# Nanobody design against a nucleotidyltransferase domain-containing protein

The target was a nucleotidyltransferase domain-containing protein from a Planctomycetota bacterium.

Target sequence: MEARTCSGCSPDDGRPEGESMKTLQRAKTIRAKDRKLLEECKGIIRKHLPDATVLLYGSVARGTQEPYSDYDLAVLTERSLSATEEERIHDALYDLELDRGVVICALFFSTNEWSTPLHQAMPLHRSIEEDGILL

Starting nanobody, numbered sequentially: QVQLQESGGGLVQAGGSLRLSCAASGRINSDTVIAWFRQTPGKEREFVAAIQLGEDTTLYADSVKGRLTISRGNAKNTVSLQMNVLKPDDTAVYYCAAAQLRRRRLHVYWGQGTQVTVSS

This is the structural model for those sequences.
């Protein structure tokens, strides 16, 4: 079975590289209900991965979401996760999806993988660098 | 799932130009990134440039910006690296790479490499 592909993982270009990433507290584009949901997502993820960095990207991060837009998350960890570890977190997030009627797409990367030039060239990486919000 | 074949390497005098080509085949889609790396003996592969096939968005290493240009080639799934004002420091084996995010993982495929030698 193939993994579910997240919608909204398109590149967003035109912004200078190297700008500091906003935190959730400073992000003006985030609605109050989304802020609460995102804190819940962070809590679930951090329960399994206490040291993970959780980043929001995509249309919700930009404030351009349509109704039922996905919540796109990138989770950075010091080490690579096994498929079993990832699935446990996906299962926990799925419970939240059902309870709130939303779609939450999480991708997991090690920091070593994240820092490579090939990863940096991917449209996803540029989108996160340009519009990402640190949760 | 992706095969890559480089061509266009060779010997050139400093200040000269070369055009490298990379032909990609197999499971190629518009989200695929094609990149060039280079390697000198005793060092790790160094990123040179990348292009994303669907949007033609490019990324360059600072050391080559302004002298090297990555672009789509004339043939389907072909990418070119135009190399101008070559310096002896550009001497290396140049590798083409393809990267795809599949099943939530980054997959990287490499070509065999083509030698570029820049003489003084």
């Amino acid at each position: 079975m193939e993994a579910r592909t997240c919608s909204g993982c398109s590149p967003d270009d035109g912004r200078p590289e190297g700008e500091s990433m906003k935190t959730l507290q400073r992000a003006k584009t985030i609605r109050a209900k989304d802020r609460k949901l995102l804190e819940e997502c962070k809590g679930i993820i951090r329960k399994h991965l206490p040291d993970a960095t959780v980043l929001l990207y995509g249309s919700v991060a930009r404030g351009t979401q349509e109704p039922y837009s996905d919540y796109d998350l990138a989770v950075l960890t010091e080490r690579s996760l096994s498929a079993t570890e990832e699935e446990r977190i996906h299962d926990a997030l799925y419970d939240l999806e059902l309870d709130r009627g939303v779609v939450i797409c999480a991708l997991f990367f090690s920091t070593n993988e994240w820092s490579t030039p090939l990863h940096q060239a991917m449209p996803l990486h540029r989108s996160i660098e340009e519009d990402g919000i640190l949760l | 799932q992706v095969q890559l074949q480089e061509s266009g390497g060779g010997l050139v005098q400093a200040g000269g130009s070369l055009r490298l080509s990379c032909a990609a085949s197999g499971r190629i889609n518009s989200d695929t990134v094609i990149a060039w790396f280079r390697q000198t003996p005793g060092k790790e592969r160094e990123f040179v440039a990348a292009i994303q096939l669907g949007e033609d968005t490019t990324l360059y290493a600072d050391s080559v910006k302004g002298r090297l240009t990555i672009s789509r080639g004339n043939a389907k799934n072909t990418v070119s690296l135009q190399m101008n004002v070559l310096k002896p420091d550009d001497t290396a084996v140049y590798y083409c790479a393809a990267a795809q995010l599949r099943r939530r993982r980054l997959h990287v495929y490499w070509g065999q490499g083509t030698q570029v030698t820049v003489s003084s």

All structures and binding outcomes were computed from modeled complexes, not measured.

## 1. V33I, L101P, R103K

Our calculations indicated that V33I, L101P and R103K together disfavored complex formation. In CDR1, I33 lay against target A121 and M122, as valine had. In CDR3, proline lost leucine's faint contacts with target L107, F109, M122 and L124, while position 103 remained unengaged. Withdrawing from that hydrophobic patch may have contributed.

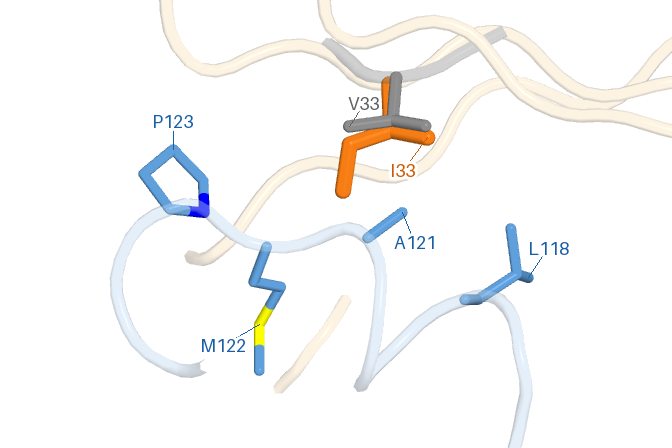
V33I near target L118, A121, M122 and P123, with the old side chain gray, the new one orange and target residues blue. Here and below, any dashes link polar atoms that lie close in one sampled model; the text goes by what most predictions agree on, which may be fewer bonds.

## 2. T57Y, A97Y

For the binder carrying T57Y and A97Y, predicted association was strongly disfavored relative to the running best. T57 in CDR2 had rested on target R126, and A97 in CDR3 had no lasting contact. The variant could not be placed reliably, so crowding by either tyrosine remained a guess.

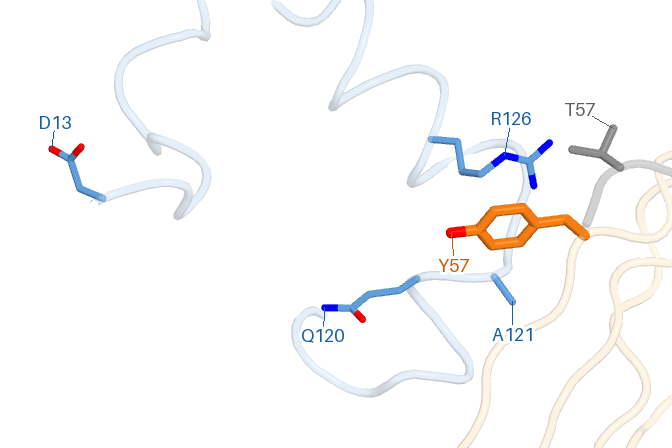
T57Y near target Q120, A121 and R126.

## 3. A99N, R105H

A99N with R105H was expected to weaken the complex. N99 kept alanine's contact with target L118, hydrogen-bonded to its backbone and reached target M122. H105 replaced arginine's salt bridge to target E86 with a hydrogen bond. Losing the charge pair, or burying an amide among hydrophobic residues, may have outweighed the gains.

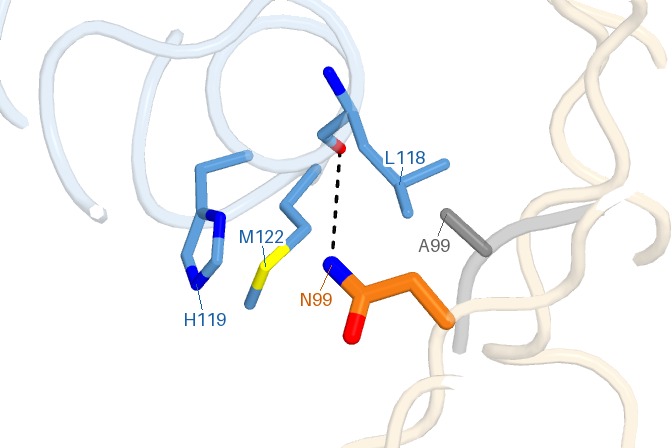
A99N near target L118, H119 and M122.

## 4. E55D, A99Y, R104G

Against the running best, the E55D, A99Y and R104G variant lost heavily on predicted affinity, and no dependable binding geometry emerged. Previously, E55 had been unengaged and A99 had touched target L118. R104 had formed a salt bridge with target E87, hydrogen-bonded to target H90 and leaned on target H90 and L107. Removing that arginine or overfilling position 99 could explain the loss.

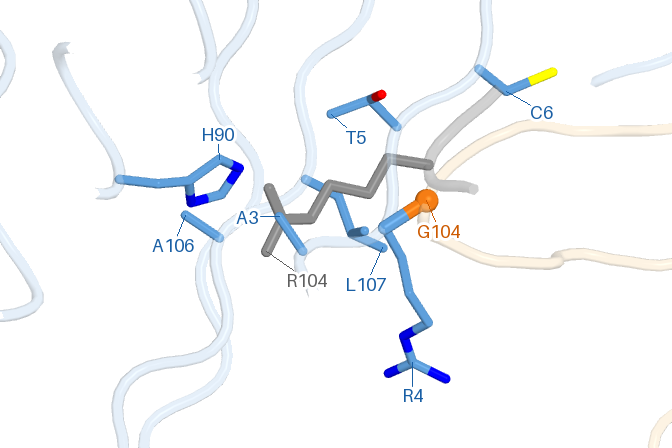
R104G near target H90, A106 and L107.

## 5. V33L, R104S

Our calculations indicated that V33L with R104S disfavored complex formation. L33 added target P123 to valine's contacts, but S104 kept only target L107, apparently too short to reach target E87 and H90. The binder shifted, and its framework residue F47 left target P117.

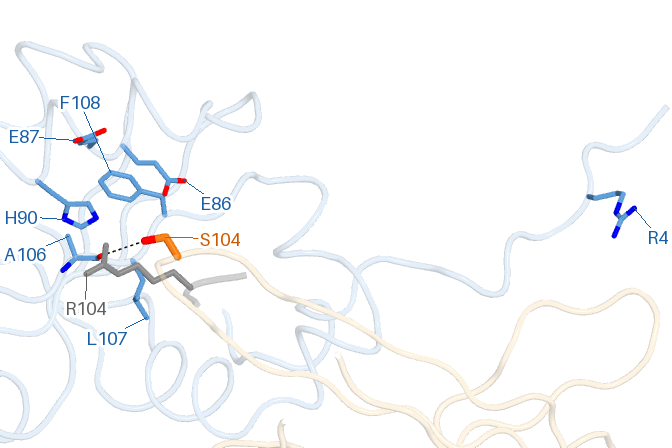
R104S near target E87, H90 and L107.

## 6. T57Q, L59H, A97V

With T57Q, L59H and A97V, predicted association was on par with the running best, which remained the starting nanobody. Q57 added a hydrogen bond to target R126, H59 kept leucine's contact with target A121, and V97 grazed target L118. Framework F37 lost its contact with that leucine, perhaps offsetting the gains.

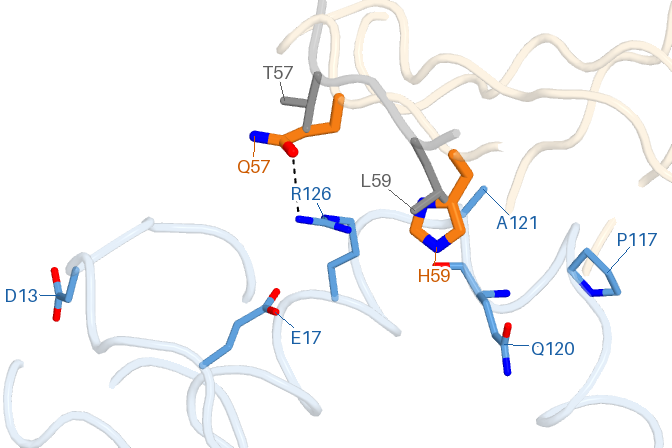
L59H and T57Q near target P117, A121 and R126.

## 7. T32A, V33A, Q52N

T32A, V33A and Q52N were expected to strengthen the complex, and all three were carried forward. Position 32 stayed unengaged, A33 still met target A121 and M122, and N52 in CDR2 still met target P123. The new contacts came in CDR3, where A97, L101 and L106 settled against target L118, F109 and E113, respectively. Shorter side chains may have let the binder seat itself better, although no single substitution could be credited.

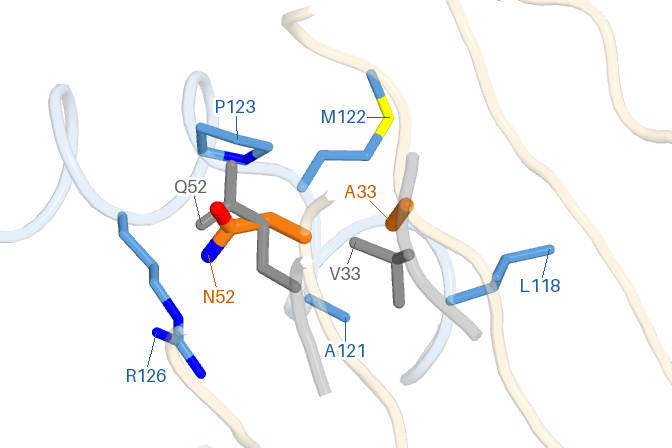
V33A and Q52N near target A121, M122 and P123.

## 8. A99S, R104D

Against the new running best, the A99S and R104D variant lost on predicted affinity. S99 stayed on target L118, placing a hydroxyl by a nonpolar side chain. D104 kept target L107 but lost target H90, and its negative charge probably suited the area around target E87 poorly. The binder also moved, giving up contacts with target F109 and E113.

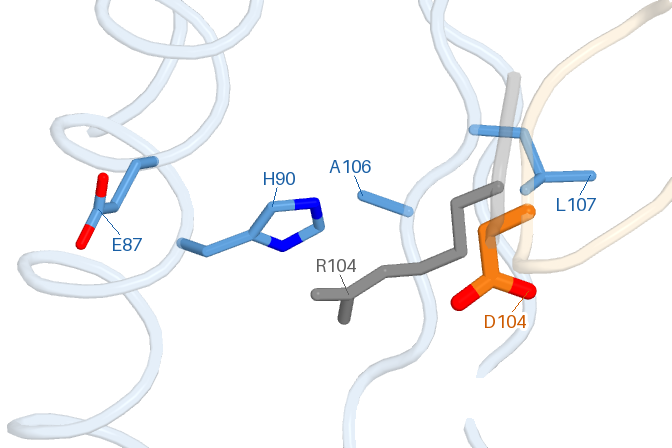
R104D near target E87, H90 and L107.

## 9. E55D, V108T

Our calculations indicated that E55D with V108T favored complex formation, making this design the running best. D55 in CDR2 formed a salt bridge with target R126, where glutamate had made no lasting contact. T108 in CDR3 exchanged valine's packing against target L118 for a hydrogen bond to target H119, offering a hydroxyl on a similarly sized side chain. Either polar interaction could have helped. The result also suggested that E55D had not driven the loss in design 4.

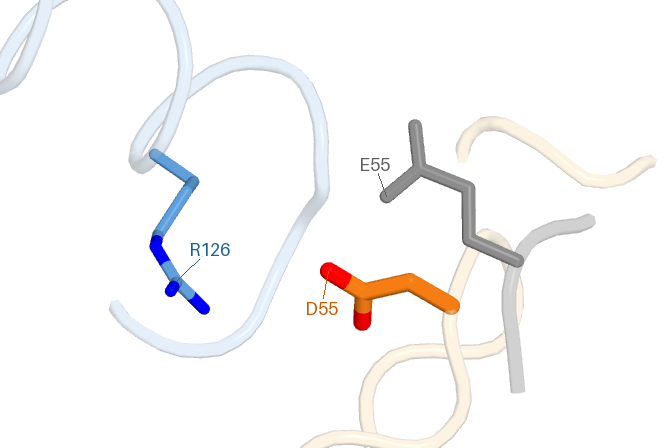
E55D near target R126.

## 10. D31S, A35R, A99G

For the binder carrying D31S, A35R and A99G, predicted association was strongly disfavored, with no reliable placement on the target. D31 had only brushed target M122 and P123, whereas A35 and A99 both lay against target L118, with A99 also meeting target M122. A long, charged arginine plausibly obstructed this hydrophobic site, while glycine removed a packing methyl group.

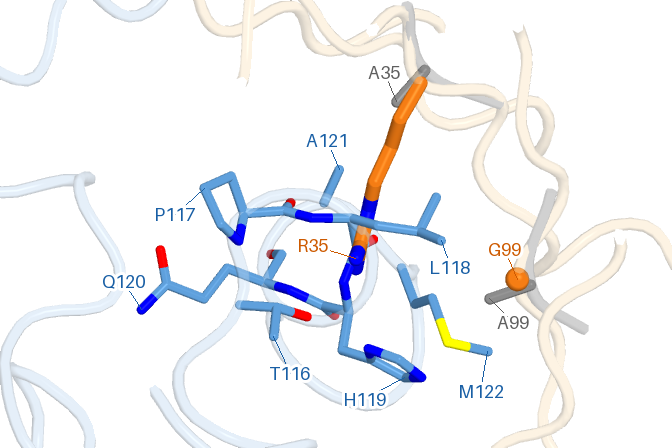
A99G and A35R, laid onto the earlier design's pose, near target L118, H119 and M122.

## 11. G54L, T58S, L101F

G54L, T58S and L101F were expected to strengthen the complex and were carried forward. L54 rested on target P123, which glycine had only grazed, while position 58 stayed unengaged. Where L101 had met target L107, F101 spanned target L107, F109, M122 and L124. Nearby, R104 regained target H90 and R105 hydrogen-bonded to the backbone of target L81. Fuller coverage of nonpolar surface by both loops was a likely explanation.

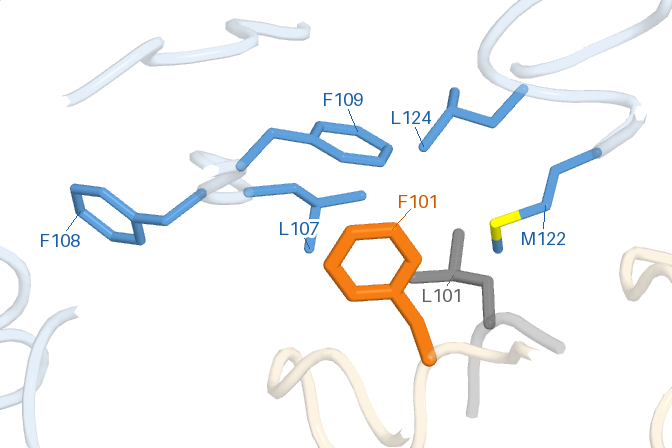
L101F near target L107, F109, M122 and L124.

## 12. T57S, L106P

Against the running best, the T57S and L106P variant lost heavily on predicted affinity, although S57 gained a hydrogen bond to target R126. L106 had contacted target F109, E113, H119 and M122, of which proline kept only H119. Binder A35 and F37 also parted from target L118. Proline's short reach and constrained backbone probably disturbed the hydrophobic center of the interface.

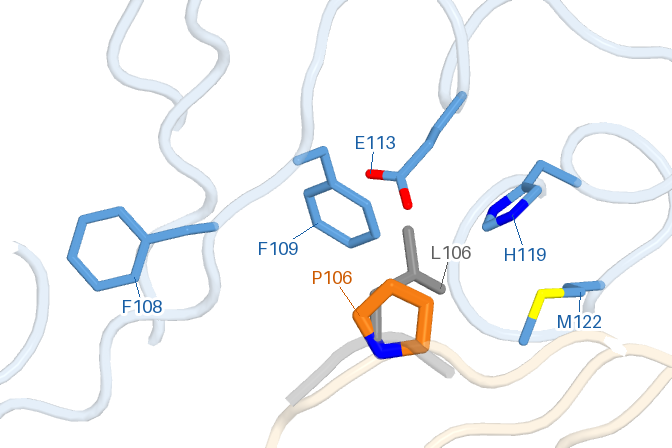
L106P near target F109, E113, H119 and M122.

## 13. L54R, F101L

Our calculations indicated that L54R with F101L disfavored complex formation. R54 stayed on target P123 and added a hydrogen bond to its backbone. L101 kept target L107 and L124 but lost target F109 and M122, and binder R104 and R105 surrendered contacts gained in design 11. This partial reversal supported a role for the aromatic ring without isolating it.

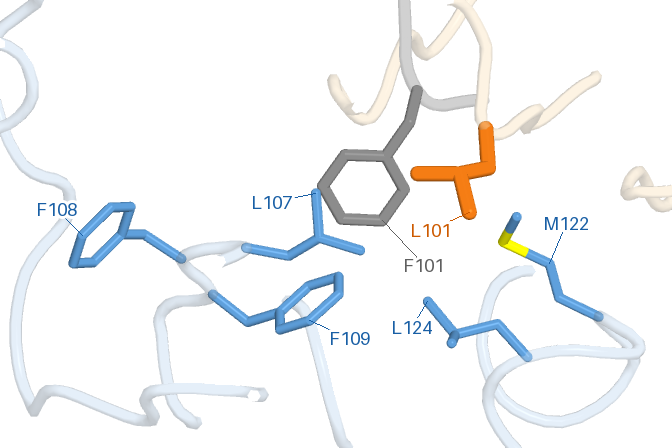
F101L near target L107, F109, M122 and L124.

## 14. F101M, R103Q, R105N

With F101M, R103Q and R105N, predicted association was disfavored relative to the running best. M101 reached the same residues as phenylalanine, and position 103 remained unengaged. N105 lost arginine's salt bridge to target E86, its packing against target A83 and E86, and its hydrogen bond to target L81. The short, neutral amide seemed the likeliest cause.

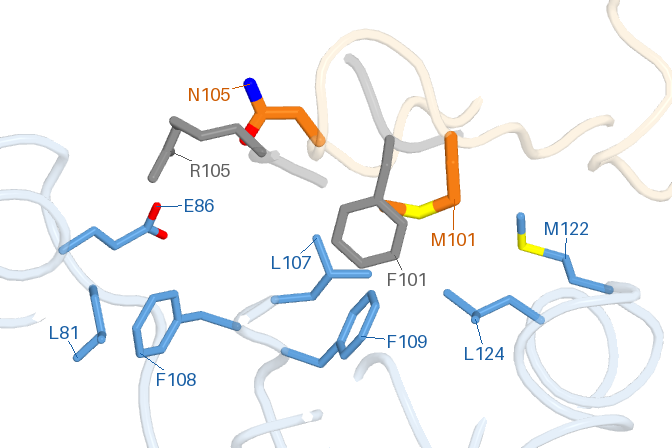
F101M and R105N near target L81, E86, L107, F109 and M122.

## 15. L59V, A97V

L59V with A97V was expected to weaken the complex greatly. Position 59 traded a glancing contact with target P117 for one with target A121, and position 97 still only skimmed target L118. Elsewhere, A35 and F37 lost target L118, and R105 lost its hydrogen bond to target L81. The local contacts did not explain so large a loss, particularly as A97V had been tolerated within design 6.

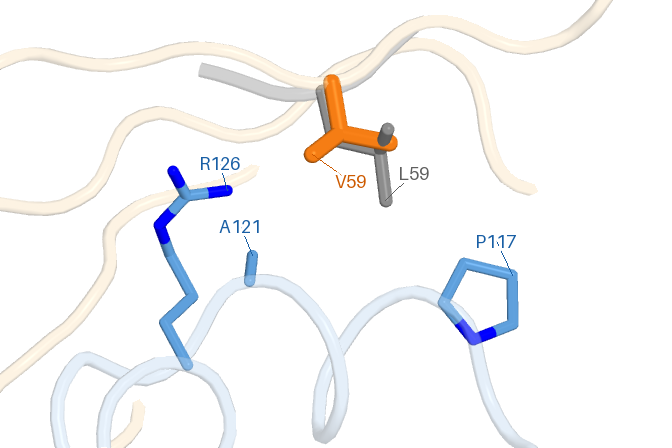
L59V near target P117, A121 and R126.

## 16. A33V, R103D, T108E

Against the running best, the A33V, R103D and T108E variant lost heavily on predicted affinity. V33 kept target M122 but lost target A121, and position 103 still had no partner. E108 gave up threonine's hydrogen bond to target H119 and brought a charged side chain against target L118. As the binder shifted, A35, N52 and L54 lost interactions with target L118, A121 and P123, respectively. Both added bulk and misplaced charge may have contributed.

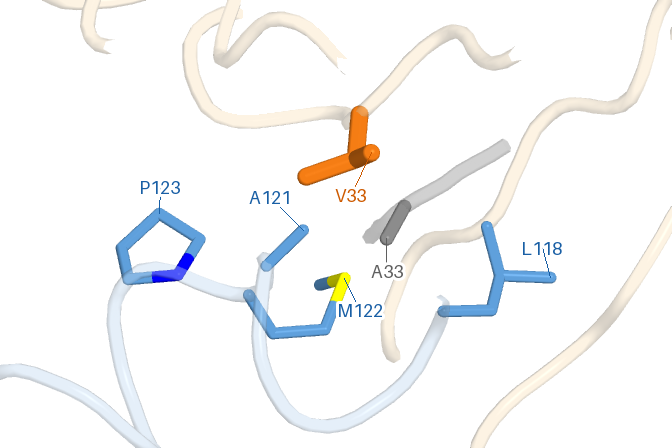
A33V near target L118, A121, M122 and P123.

## The overall best and what the predictions favored

Design 11 was the overall best, with a confidently modeled interface and far better predicted binding than the start. It carried T32A, V33A, Q52N, G54L, E55D, T58S, L101F and V108T.

Final sequence: QVQLQESGGGLVQAGGSLRLSCAASGRINSDAAIAWFRQTPGKEREFVAAINLLDDTSLYADSVKGRLTISRGNAKNTVSLQMNVLKPDDTAVYYCAAAQFRRRRLHTYWGQGTQVTVSS

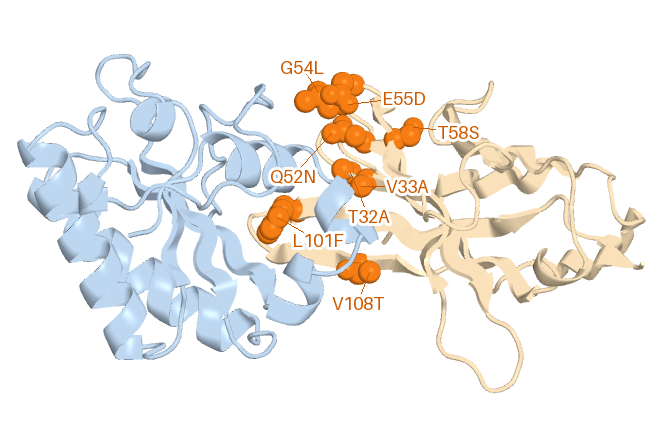
The final complex, with the target pale blue, the binder pale orange and side chains that differ from the start as orange spheres.

Because substitutions came in groups, preferences at single positions were inferred. The predictions favored alanine at binder positions 33, 35 and 99, fitting closely against target L118, A121 and M122, with framework F37 and F47 covering target L118 and P117. Larger hydrophobic side chains suited the adjoining surface: L54 on target P123, F101 across target L107, F109, M122 and L124, and L106 against target F109, H119 and M122.

Around this center, the predictions favored long, positive R104 and R105 by target H90 and E86, and short polar N52 and T108 for hydrogen bonds to target A121 and H119. They disfavored designs that enlarged the three alanines, put proline at 101 or 106, replaced either contacting arginine, or placed an acid at 104 or 108. An extra hydrogen bond did not rescue designs that lost central packing.